The target is a DUF296 domain-containing protein from a Thermoprotei archaeon, and the sequence used may be one domain of it. The binding site lay across several strands and an adjoining loop, where hydrophobic side chains sat among charged ones.

Target sequence: MKAIKIPEGSDPIEYLRKVIKESGYRGGLIVGIGGMKWAKVGIFNGRTYHVELIVAKEDRILEVAPLVGNFLIRPDGDVDIHVHINLGRDHGEVYAGHLVKAEVFPFLEVFLLESENEVSEVFSHRLKK

Starting binder, a 63-residue minibinder: MSIVDILVKLVQFVDKNGFPQEVIDLAKRILDYYIGDEYSTMSKAENKATIREFIRLFEKAMQ

The two are predicted to dock like this:
């Protein structure tokens, strides 16, 4: 298990891609909490995919509670990250869906838990185009 | 300060000050263009048009 602090200003998907690539892990769990200034979150309605841009109110953050997902290594060596997120905004507003991109603020606290079995074999559906 | 940082502040400003939702939405579309990922679908020409419309509606709302 690996503890990661994702710094302010980072895109968490790209930061995690780099850390996972350097870790030698072949697949596992991603779980985290923290904050974001803005996030792009995807929602699939069964036929079309819609990406919403969510921006924190002035002097606030989007509360990440939680960020949960997994990763695997593709046959070409690329890291494939699949994360869903719950974002709290003002007054109990919650935005949930597939995390596309974000700006971290003030940080994210993330754990990577390596899987014992080959995740790409179990989740082989993610290897199809 | 990056263009994305400036545009985040612009979105926050129009949201905080009760501008019409259309003005907020246009600011978010401009921000999305400069974020510039695979889901940012506006062309350069469309972004220029979006900026012009934002300015027009922003000025109207200030009157």
């Amino acid at each position: 298990m690996k503890a990661i602090k994702i710094p302010e200003g980072s895109d968490p998907i790209e930061y995690l891609r780099k850390v996972i690539k350097e870790s030698g892990y072949r697949g596992g769990l991603i779980v985290g909490i923290g904050g974001m200034k803005w996030a792009k979150v995807g929602i699939f309605n069964g036929r079309t995919y819609h990406v919403e841009l969510i921006v924190a109110k002035e002097d606030r953050i989007l509360e990440v509670a939680p960020l949960v997902g997994n990763f695997l290594i593709r046959p070409d060596g690329d890291v494939d990250i699949h994360v869903h997120i719950n974002l709290g905004r003002d007054h109990g507003e919650v935005y949930a869906g597939h995390l596309v991109k974000a700006e971290v603020f003030p940080f994210l606290e993330v754990f990577l838990l390596e899987s014992e079995n080959e995740v790409s074999e179990v989740f082989s559906h993610r290897l199809k185009k | 300060m990056s263009i994305v940082d400036i545009l985040v502040k612009l979105v926050q400003f129009v949201d905080k000050n009760g501008f019409p939702q259309e003005v907020i939405d246009l600011a978010k579309r401009i921000l999305d263009y400069y974020i510039g990922d695979e889901y940012s679908t506006m062309s350069k020409a469309e972004n220029k048009a979006t900026i012009r419309e934002f300015i027009r509606l922003f000025e109207k709302a200030m009157q």

The strands contributed the target's Trp38, Lys40, Val51, Leu53, Val55, Arg89, Val100, Lys101 and Glu103, and the loop supplied Ala56, Lys57 and Glu58. The binder met them with its first two helices and the loop after the second. Nothing was measured in a laboratory: all structures and outcomes were computed. Each mutant was built on, and compared with, the best design up to that point, called the parent sequence.

## Mutant 1: p.Asp15Glu, p.Lys28Arg and p.Asp37Glu

These binder mutations all preserved charge. Asp15, in the first helix, had formed salt bridges with the target's Lys57 and Arg89. Lys28, in the second, had paired with Glu52, rested against Leu53 and hydrogen-bonded to its backbone. Asp37, in the loop, had lain against Lys40 and Lys101, forming a salt bridge with the former.

The predicted interaction with the target suffered greatly, and the parent sequence stayed. Glu15 paired only with Arg89, Arg28 kept only the packing on Leu53, and Glu37 had no stable contact. The binder's Ser40 also lost its hydrogen bond to the target's Lys40. Matching the charge evidently did not preserve the geometry, though no one mutation could be blamed.

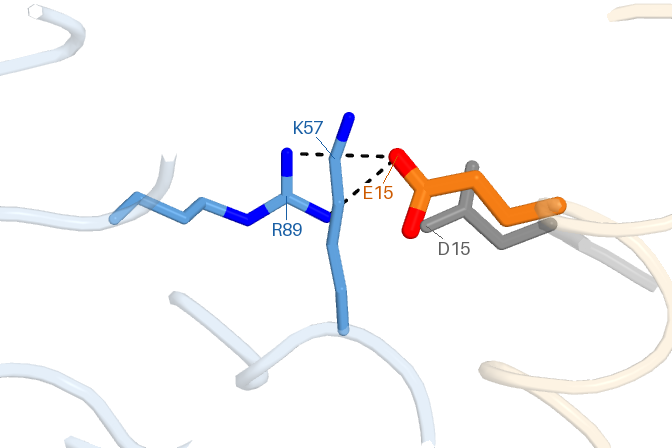
Binder mutation p.Asp15Glu, with the old side chain in gray, the new one in orange and the target's Lys57 and Arg89 in blue. Here and below, any dashes link polar atoms that lie close in one sampled model; the text counts only contacts that most of the models share.

## Mutant 2: p.Gln12Leu, p.Lys28Met and p.Tyr39Leu

The binder's Gln12, in the first helix, had hydrogen-bonded to the backbone of the target's Ala56 and leaned on Lys57 and Glu58. Lys28 had engaged Glu52 and Leu53, while Tyr39, in the loop, had covered Tyr49, Val51 and Val100.

The mutations left the binder's modelled hold far looser, and they were dropped. No reliable placement of the binder emerged. All the replacements lacked polar side-chain groups, so lost hydrogen bonding was a plausible cause, but their effects could not be separated here.

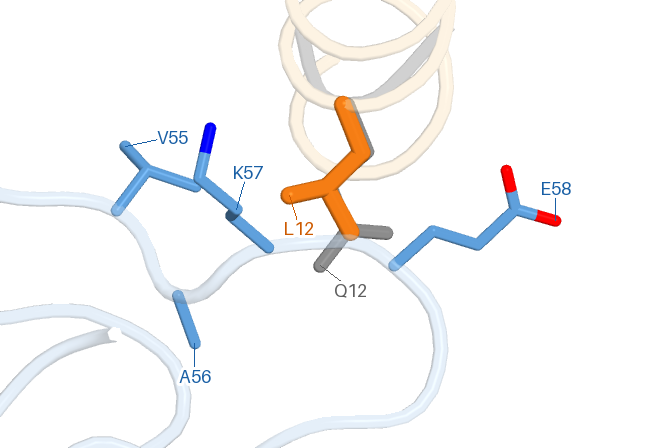
Mutation p.Gln12Leu, laid onto the parent sequence's pose, beside the target's Val55, Ala56, Lys57 and Glu58.

## Mutant 3: p.Gln12Arg

This mutation put a long, positive side chain in place of the neutral glutamine that met the target's loop from Ala56 to Glu58.

The mutant showed a loss in predicted affinity and was set aside. Arg12 hydrogen-bonded to the backbone of Ala56, Lys57 and Arg60 and lay against Val55, Lys57 and Glu58, but it also approached the target's positive Lys37. The binder's Asp15 now touched Lys57 without a salt bridge, and its Lys16 lost the salt bridge to Glu58. Repulsion and disturbed neighbors probably outweighed the added hydrogen bonds.

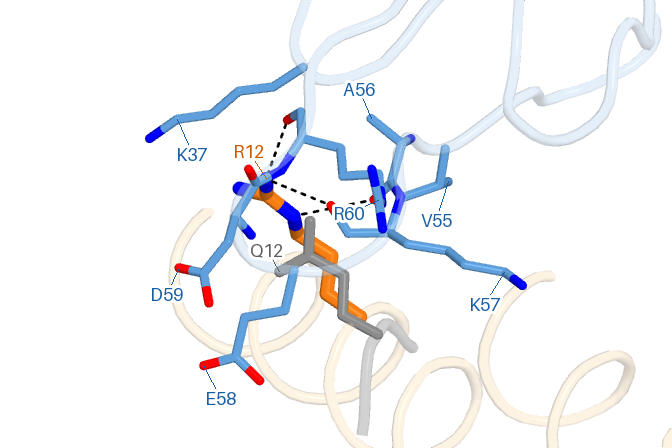
Mutation p.Gln12Arg with the target's Lys37 and the stretch from Val55 to Arg60.

## Mutant 4: p.Asp15Glu

The binder's Asp15, which had paired with the target's Lys57 and Arg89, was lengthened by a methylene group, this time with no other mutation.

The computed interaction benefited, and this mutant became the parent sequence. Glu15 retained only the salt bridge to Arg89, and the binder's Asp37 no longer rested on Lys101. The contacts did not explain the gain, although the longer side chain may have met Arg89 more comfortably. The result suggested that the loss in mutant 1 involved p.Lys28Arg, p.Asp37Glu or both.

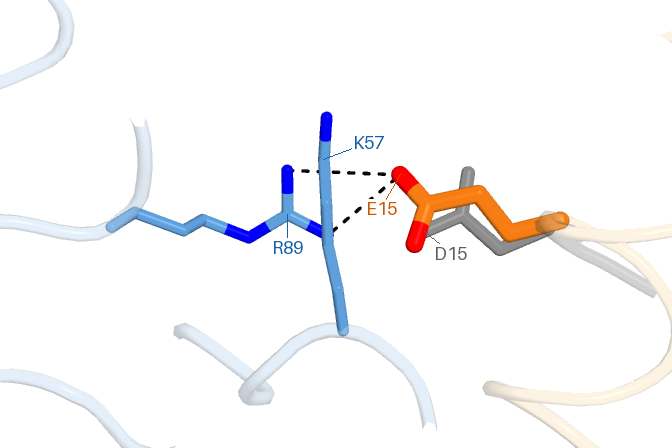
Mutation p.Asp15Glu near the target's Lys57 and Arg89.

## Mutant 5: p.Ile35His

Ile35, at the end of the binder's second helix, had nestled against the target's Trp38, Leu53 and Lys101. Histidine replaced its branched hydrocarbon with a polar ring.

The mutation left the predicted grip much weaker than that of the parent sequence, which was retained. The binder had no dependable position on the target. A flat, polar ring probably fitted poorly against the hydrophobic surface of Trp38 and Leu53.

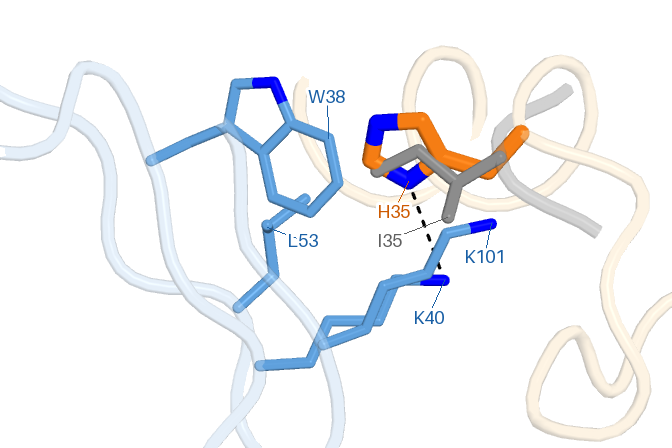
Mutation p.Ile35His among the target's Trp38, Lys40, Leu53 and Lys101.

## Mutant 6: p.Asn47Leu

Asn47, in the binder's third helix, had made no lasting contact with the target, and was exchanged for a hydrophobic residue of similar size.

Predicted affinity was about level with that of the parent sequence, and the mutation was not kept. Leu47 also stayed clear of the target. The backbone of the binder's Ile35 and Gly36 gained hydrogen bonds to Lys101, without evident benefit.

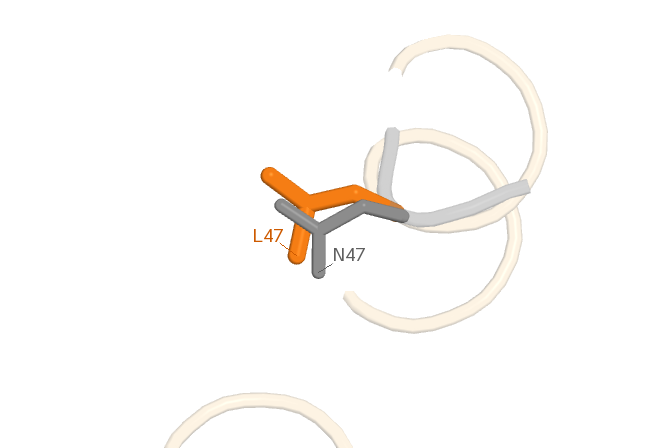
Mutation p.Asn47Leu, with no target residue close enough to draw.

## Mutant 7: p.Lys48Arg

The binder's neighboring Lys48, likewise without a steady partner on the target, was swapped for the other strongly basic residue.

The modelled interaction was essentially unaffected, so the parent sequence stood. Arg48 found no partner either, which presumably made the shape of its charged group unimportant.

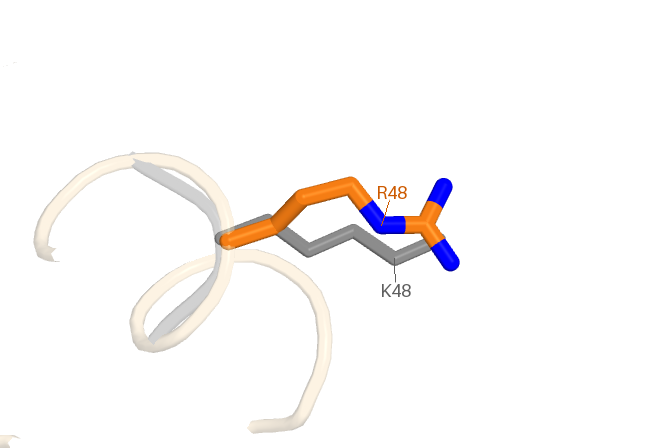
Mutation p.Lys48Arg, with no target residue within drawing range.

## Mutant 8: p.Val4Ile

Val4, near the start of the binder's first helix, had only grazed the target's Trp38. Isoleucine added a carbon while keeping the branch next to the backbone.

The computed hold remained much as it was, and the mutation was not adopted. Ile4 still just brushed Trp38, and the binder's Asp37 regained contact with Lys101. The added reach was apparently too small to matter.

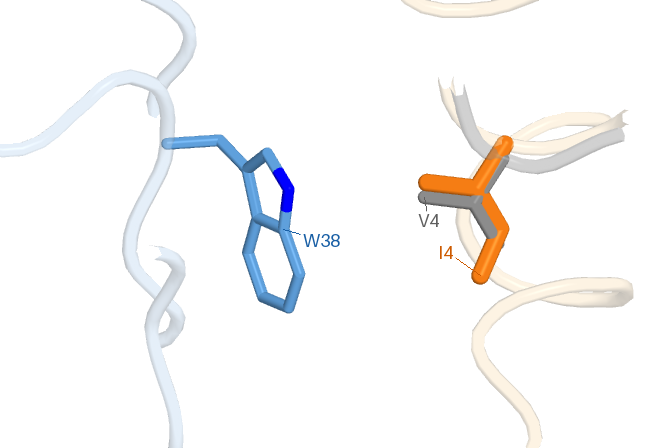
Mutation p.Val4Ile beside the target's Trp38.

## Mutant 9: p.Lys60Glu

This mutation reversed the charge of Lys60, which sat late in the binder's third helix with no consistent target contact.

The mutant showed rough parity in predicted affinity with the parent sequence, which stayed in place. Glu60 did not engage the target, and was probably too distant for its charge to count.

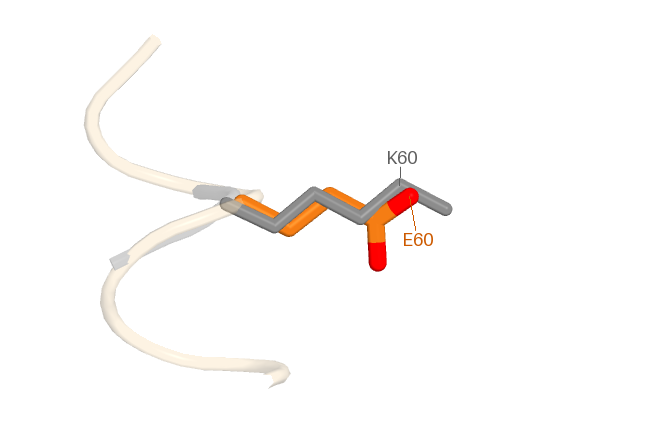
Mutation p.Lys60Glu, with no target residue near enough to show.

## Mutant 10: p.Arg29Lys

Arg29 belonged to the binder's second helix but, unlike the adjacent Lys28, had no stable contact with the target. Lysine preserved its charge.

The predicted interaction was little affected, and arginine was retained. Lys29 remained out of contact. The binder's Ile35 no longer touched Lys101, suggesting that this particular contact was dispensable.

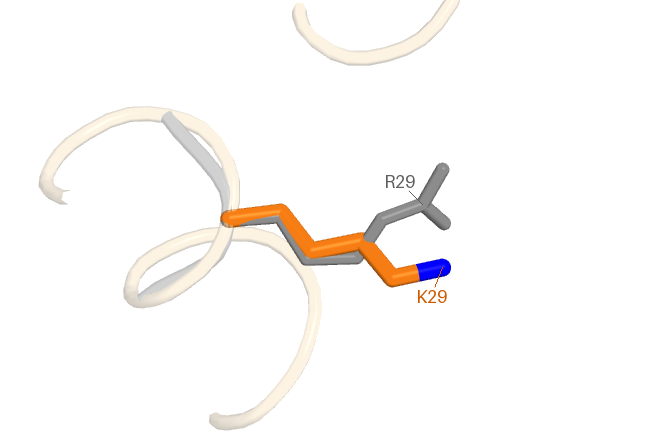
Mutation p.Arg29Lys, with no target residue in range to draw.

## Mutant 11: p.Gln12Asn

The binder's Gln12, hydrogen-bonded to the backbone of the target's Ala56 and resting on Lys57 and Glu58, was shortened while keeping its amide.

This left the modelled hold looser, and the mutant was discarded. Asn12 kept the hydrogen bond and the contact with Glu58 but lost Lys57, which the binder's Glu15 now touched. Asp37 also regained Lys101. The amide alone seemed insufficient, with glutamine's length probably letting it bond and pack at once.

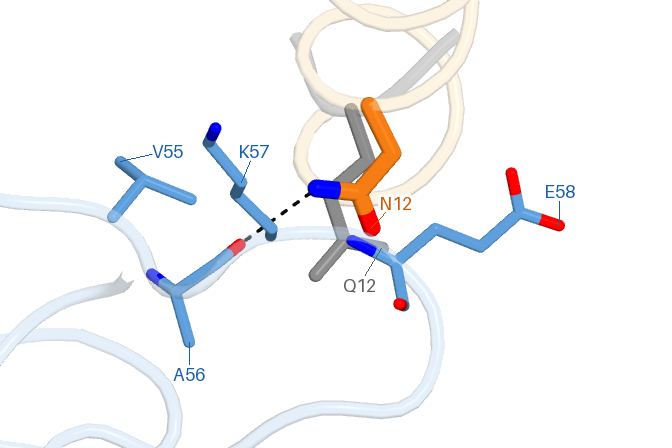
Mutation p.Gln12Asn against the target's Val55, Ala56, Lys57 and Glu58.

## Mutant 12: p.Asn47Leu, p.Ala49Glu and p.Glu59Arg

These mutations all fell in the binder's third helix, where none of the original residues had steadily touched the target.

Computed affinity was on a par with that of the parent sequence, and none was carried forward. The new side chains stayed off the target, while the backbone of the binder's Ile35 gained a hydrogen bond to Lys101. This helix again appeared to contribute little directly.

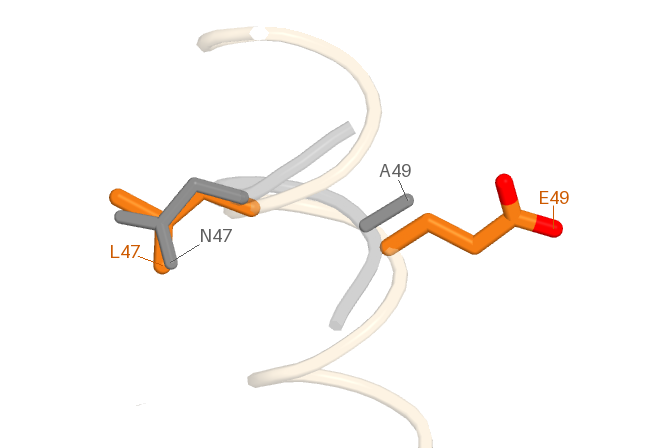
Mutations p.Asn47Leu and p.Ala49Glu, with no target residue close enough to appear.

## Mutant 13: p.Leu31Asp

Leu31, in the binder's second helix, had sat against the target's Leu53. Aspartate put a short, negative side chain there.

The predicted interaction suffered severely, leaving the parent sequence unchanged. No trustworthy bound arrangement was found. The mutation probably removed hydrophobic packing and pressed a charge against a nonpolar surface, and aspartate may also have weakened the helix.

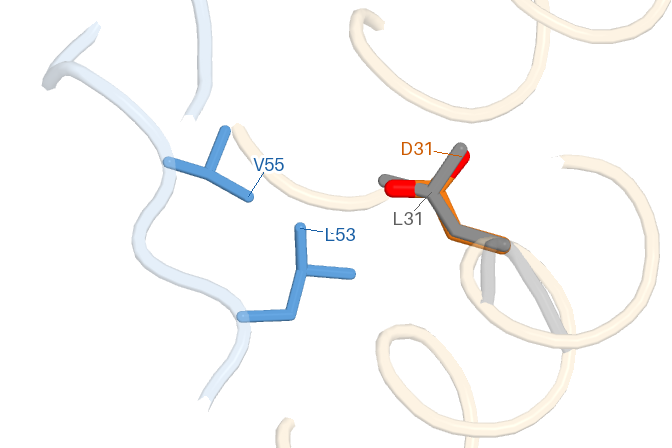
Mutation p.Leu31Asp, laid onto the parent sequence's pose, near the target's Leu53 and Val55.

## Mutant 14: p.Tyr39Leu

The binder's Tyr39, whose ring had spanned the target's Tyr49, Val51 and Val100, was replaced by leucine on its own.

The mutation loosened the computed hold and was not kept. Leu39 reached only Val100. Hydrophobicity alone was apparently not enough, since the smaller side chain could not cover the same breadth of surface.

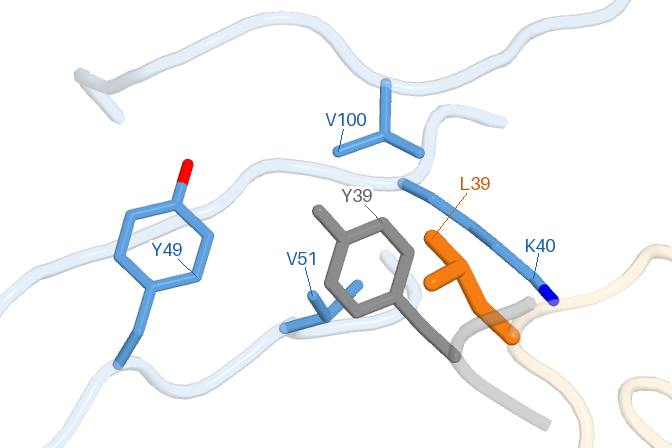
Mutation p.Tyr39Leu with the target's Lys40, Tyr49, Val51 and Val100.

## Mutant 15: p.Val4Met, p.Val14Ser and p.Ser43Thr

The binder's Val4 had skimmed the target's Trp38. Neither Val14, in the first helix, nor Ser43, in the loop, had made a persistent target contact.

The mutant showed a gain in predicted affinity and became the parent sequence, with all three mutations. Met4 settled against Trp38, and the binder's Ile35 added contact with Lys40, while Ser14 and Thr43 remained off the target. Methionine's long, flexible side chain may have closed a gap that isoleucine could not, but it was never tested alone and could not be given sole credit.

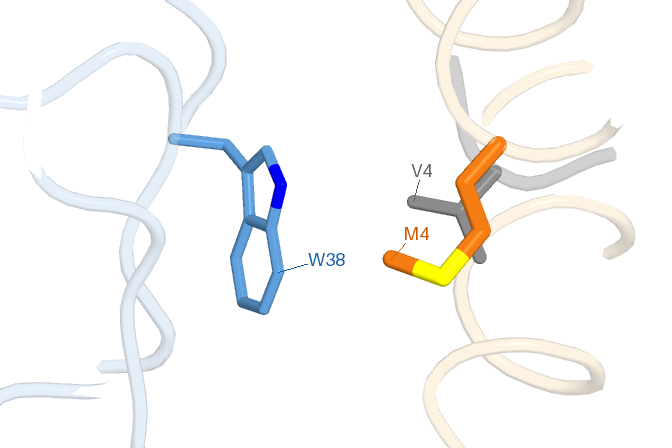
Mutation p.Val4Met next to the target's Trp38.

## Mutant 16: p.Ile35Tyr

The binder's Ile35, by then lying against the target's Trp38, Lys40 and Leu53, was exchanged for a large aromatic residue.

The modelled interaction suffered heavily, and isoleucine stayed. Tyr35 touched Trp38 and Lys101 but lost Lys40 and Leu53. The binder's Met4 came off Trp38, although Tyr39 picked up Tyr49. Together with the histidine result, this suggested a space suited to a compact aliphatic side chain and poorly shaped for these rings.

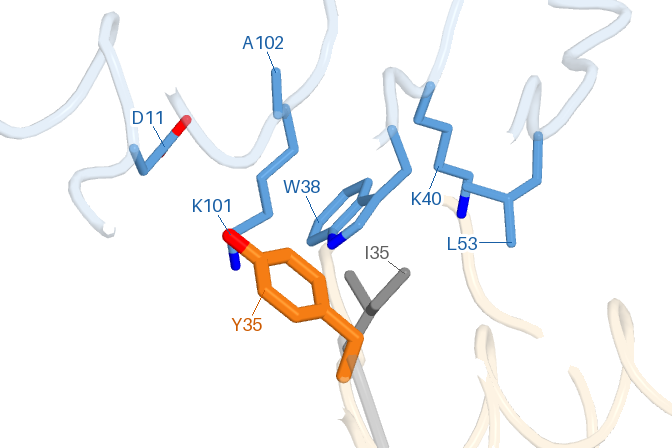
Mutation p.Ile35Tyr among the target's Asp11, Trp38, Lys40, Leu53, Lys101 and Ala102.

## Mutant 17: p.Val8Pro

Val8, within the binder's first helix, had lightly touched the target's Trp38 and Val55 before it was changed to proline.

The predicted hold became far looser, and the parent sequence was kept. Pro8 made the same faint contacts, the binder's Tyr39 gained Tyr49, and its Asp5 no longer sat close to the like-charged Glu103. None of this explained the loss. Proline lacks the backbone hydrogen that a helix uses for bonding, so it probably distorted the helix carrying Met4, Gln12 and Glu15.

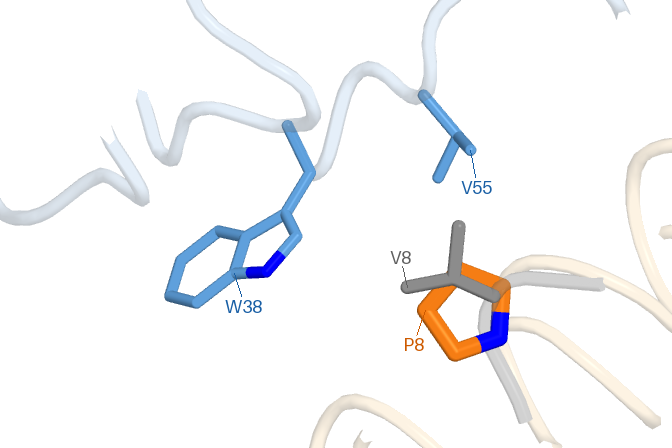
Mutation p.Val8Pro near the target's Trp38 and Val55.

## Mutant 18: p.Gln12Leu

Leucine, now as a lone mutation, replaced the binder's Gln12, which had bonded to the backbone of the target's Ala56 and lain along Lys57 and Glu58.

The mutant showed a large loss in predicted affinity and was not adopted. The binder could not be placed with confidence. Leucine's side chain cannot hydrogen-bond to Ala56, which probably explained why it fared worse than arginine or asparagine. This mutation might have sufficed to cause the loss in mutant 2.

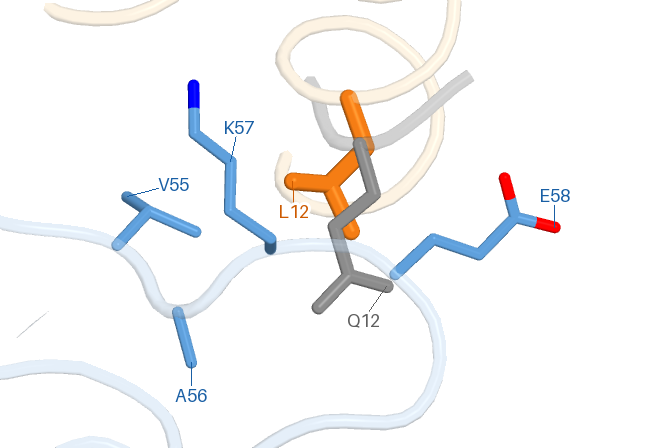
Mutation p.Gln12Leu alongside the target's Val55, Ala56, Lys57 and Glu58.

## The final design

The best design was mutant 15, carrying p.Val4Met, p.Val14Ser, p.Asp15Glu and p.Ser43Thr. Its predicted binding was far better than that of the starting binder, and its interface was modelled with confidence.

Final binder sequence: MSIMDILVKLVQFSEKNGFPQEVIDLAKRILDYYIGDEYSTMTKAENKATIREFIRLFEKAMQ

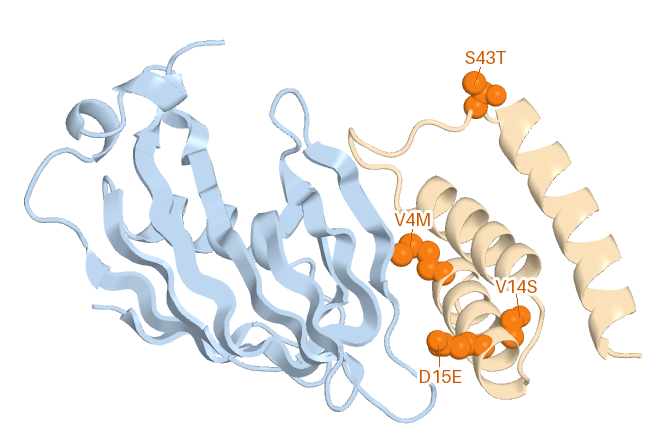
The final complex, with the target in pale blue, the binder in pale orange and the side chains that differ from the start as orange spheres.

## What the predictions favored

The predictions favored aliphatic side chains over the target's Trp38 and Leu53: leucine at binder position 31 and isoleucine at 35. Methionine at 4 also reached Trp38, though its benefit was seen only alongside other mutations. Val11 covered the target's Val55, and tyrosine at 39 spanned Val51 and Val100 better than leucine did.

At the target's loop, they favored glutamine at binder position 12, neutral and long enough to bond to the Ala56 backbone while lying along Lys57 and Glu58. Glutamate was preferred to aspartate at 15, opposite Arg89. The binder's Lys16 paired with Glu58, its Lys28 bonded to the Leu53 backbone, and its Asp32, Asp37 and Ser40 gathered around the target's Lys40, although none of these was tested alone.

The predictions disfavored a negative charge at binder position 31, polar rings at 35, proline within the first helix, a shorter, positive or nonpolar residue at 12, and lengthening Lys28 and Asp37 together. Mutations at position 29 and in the third helix made little computed difference.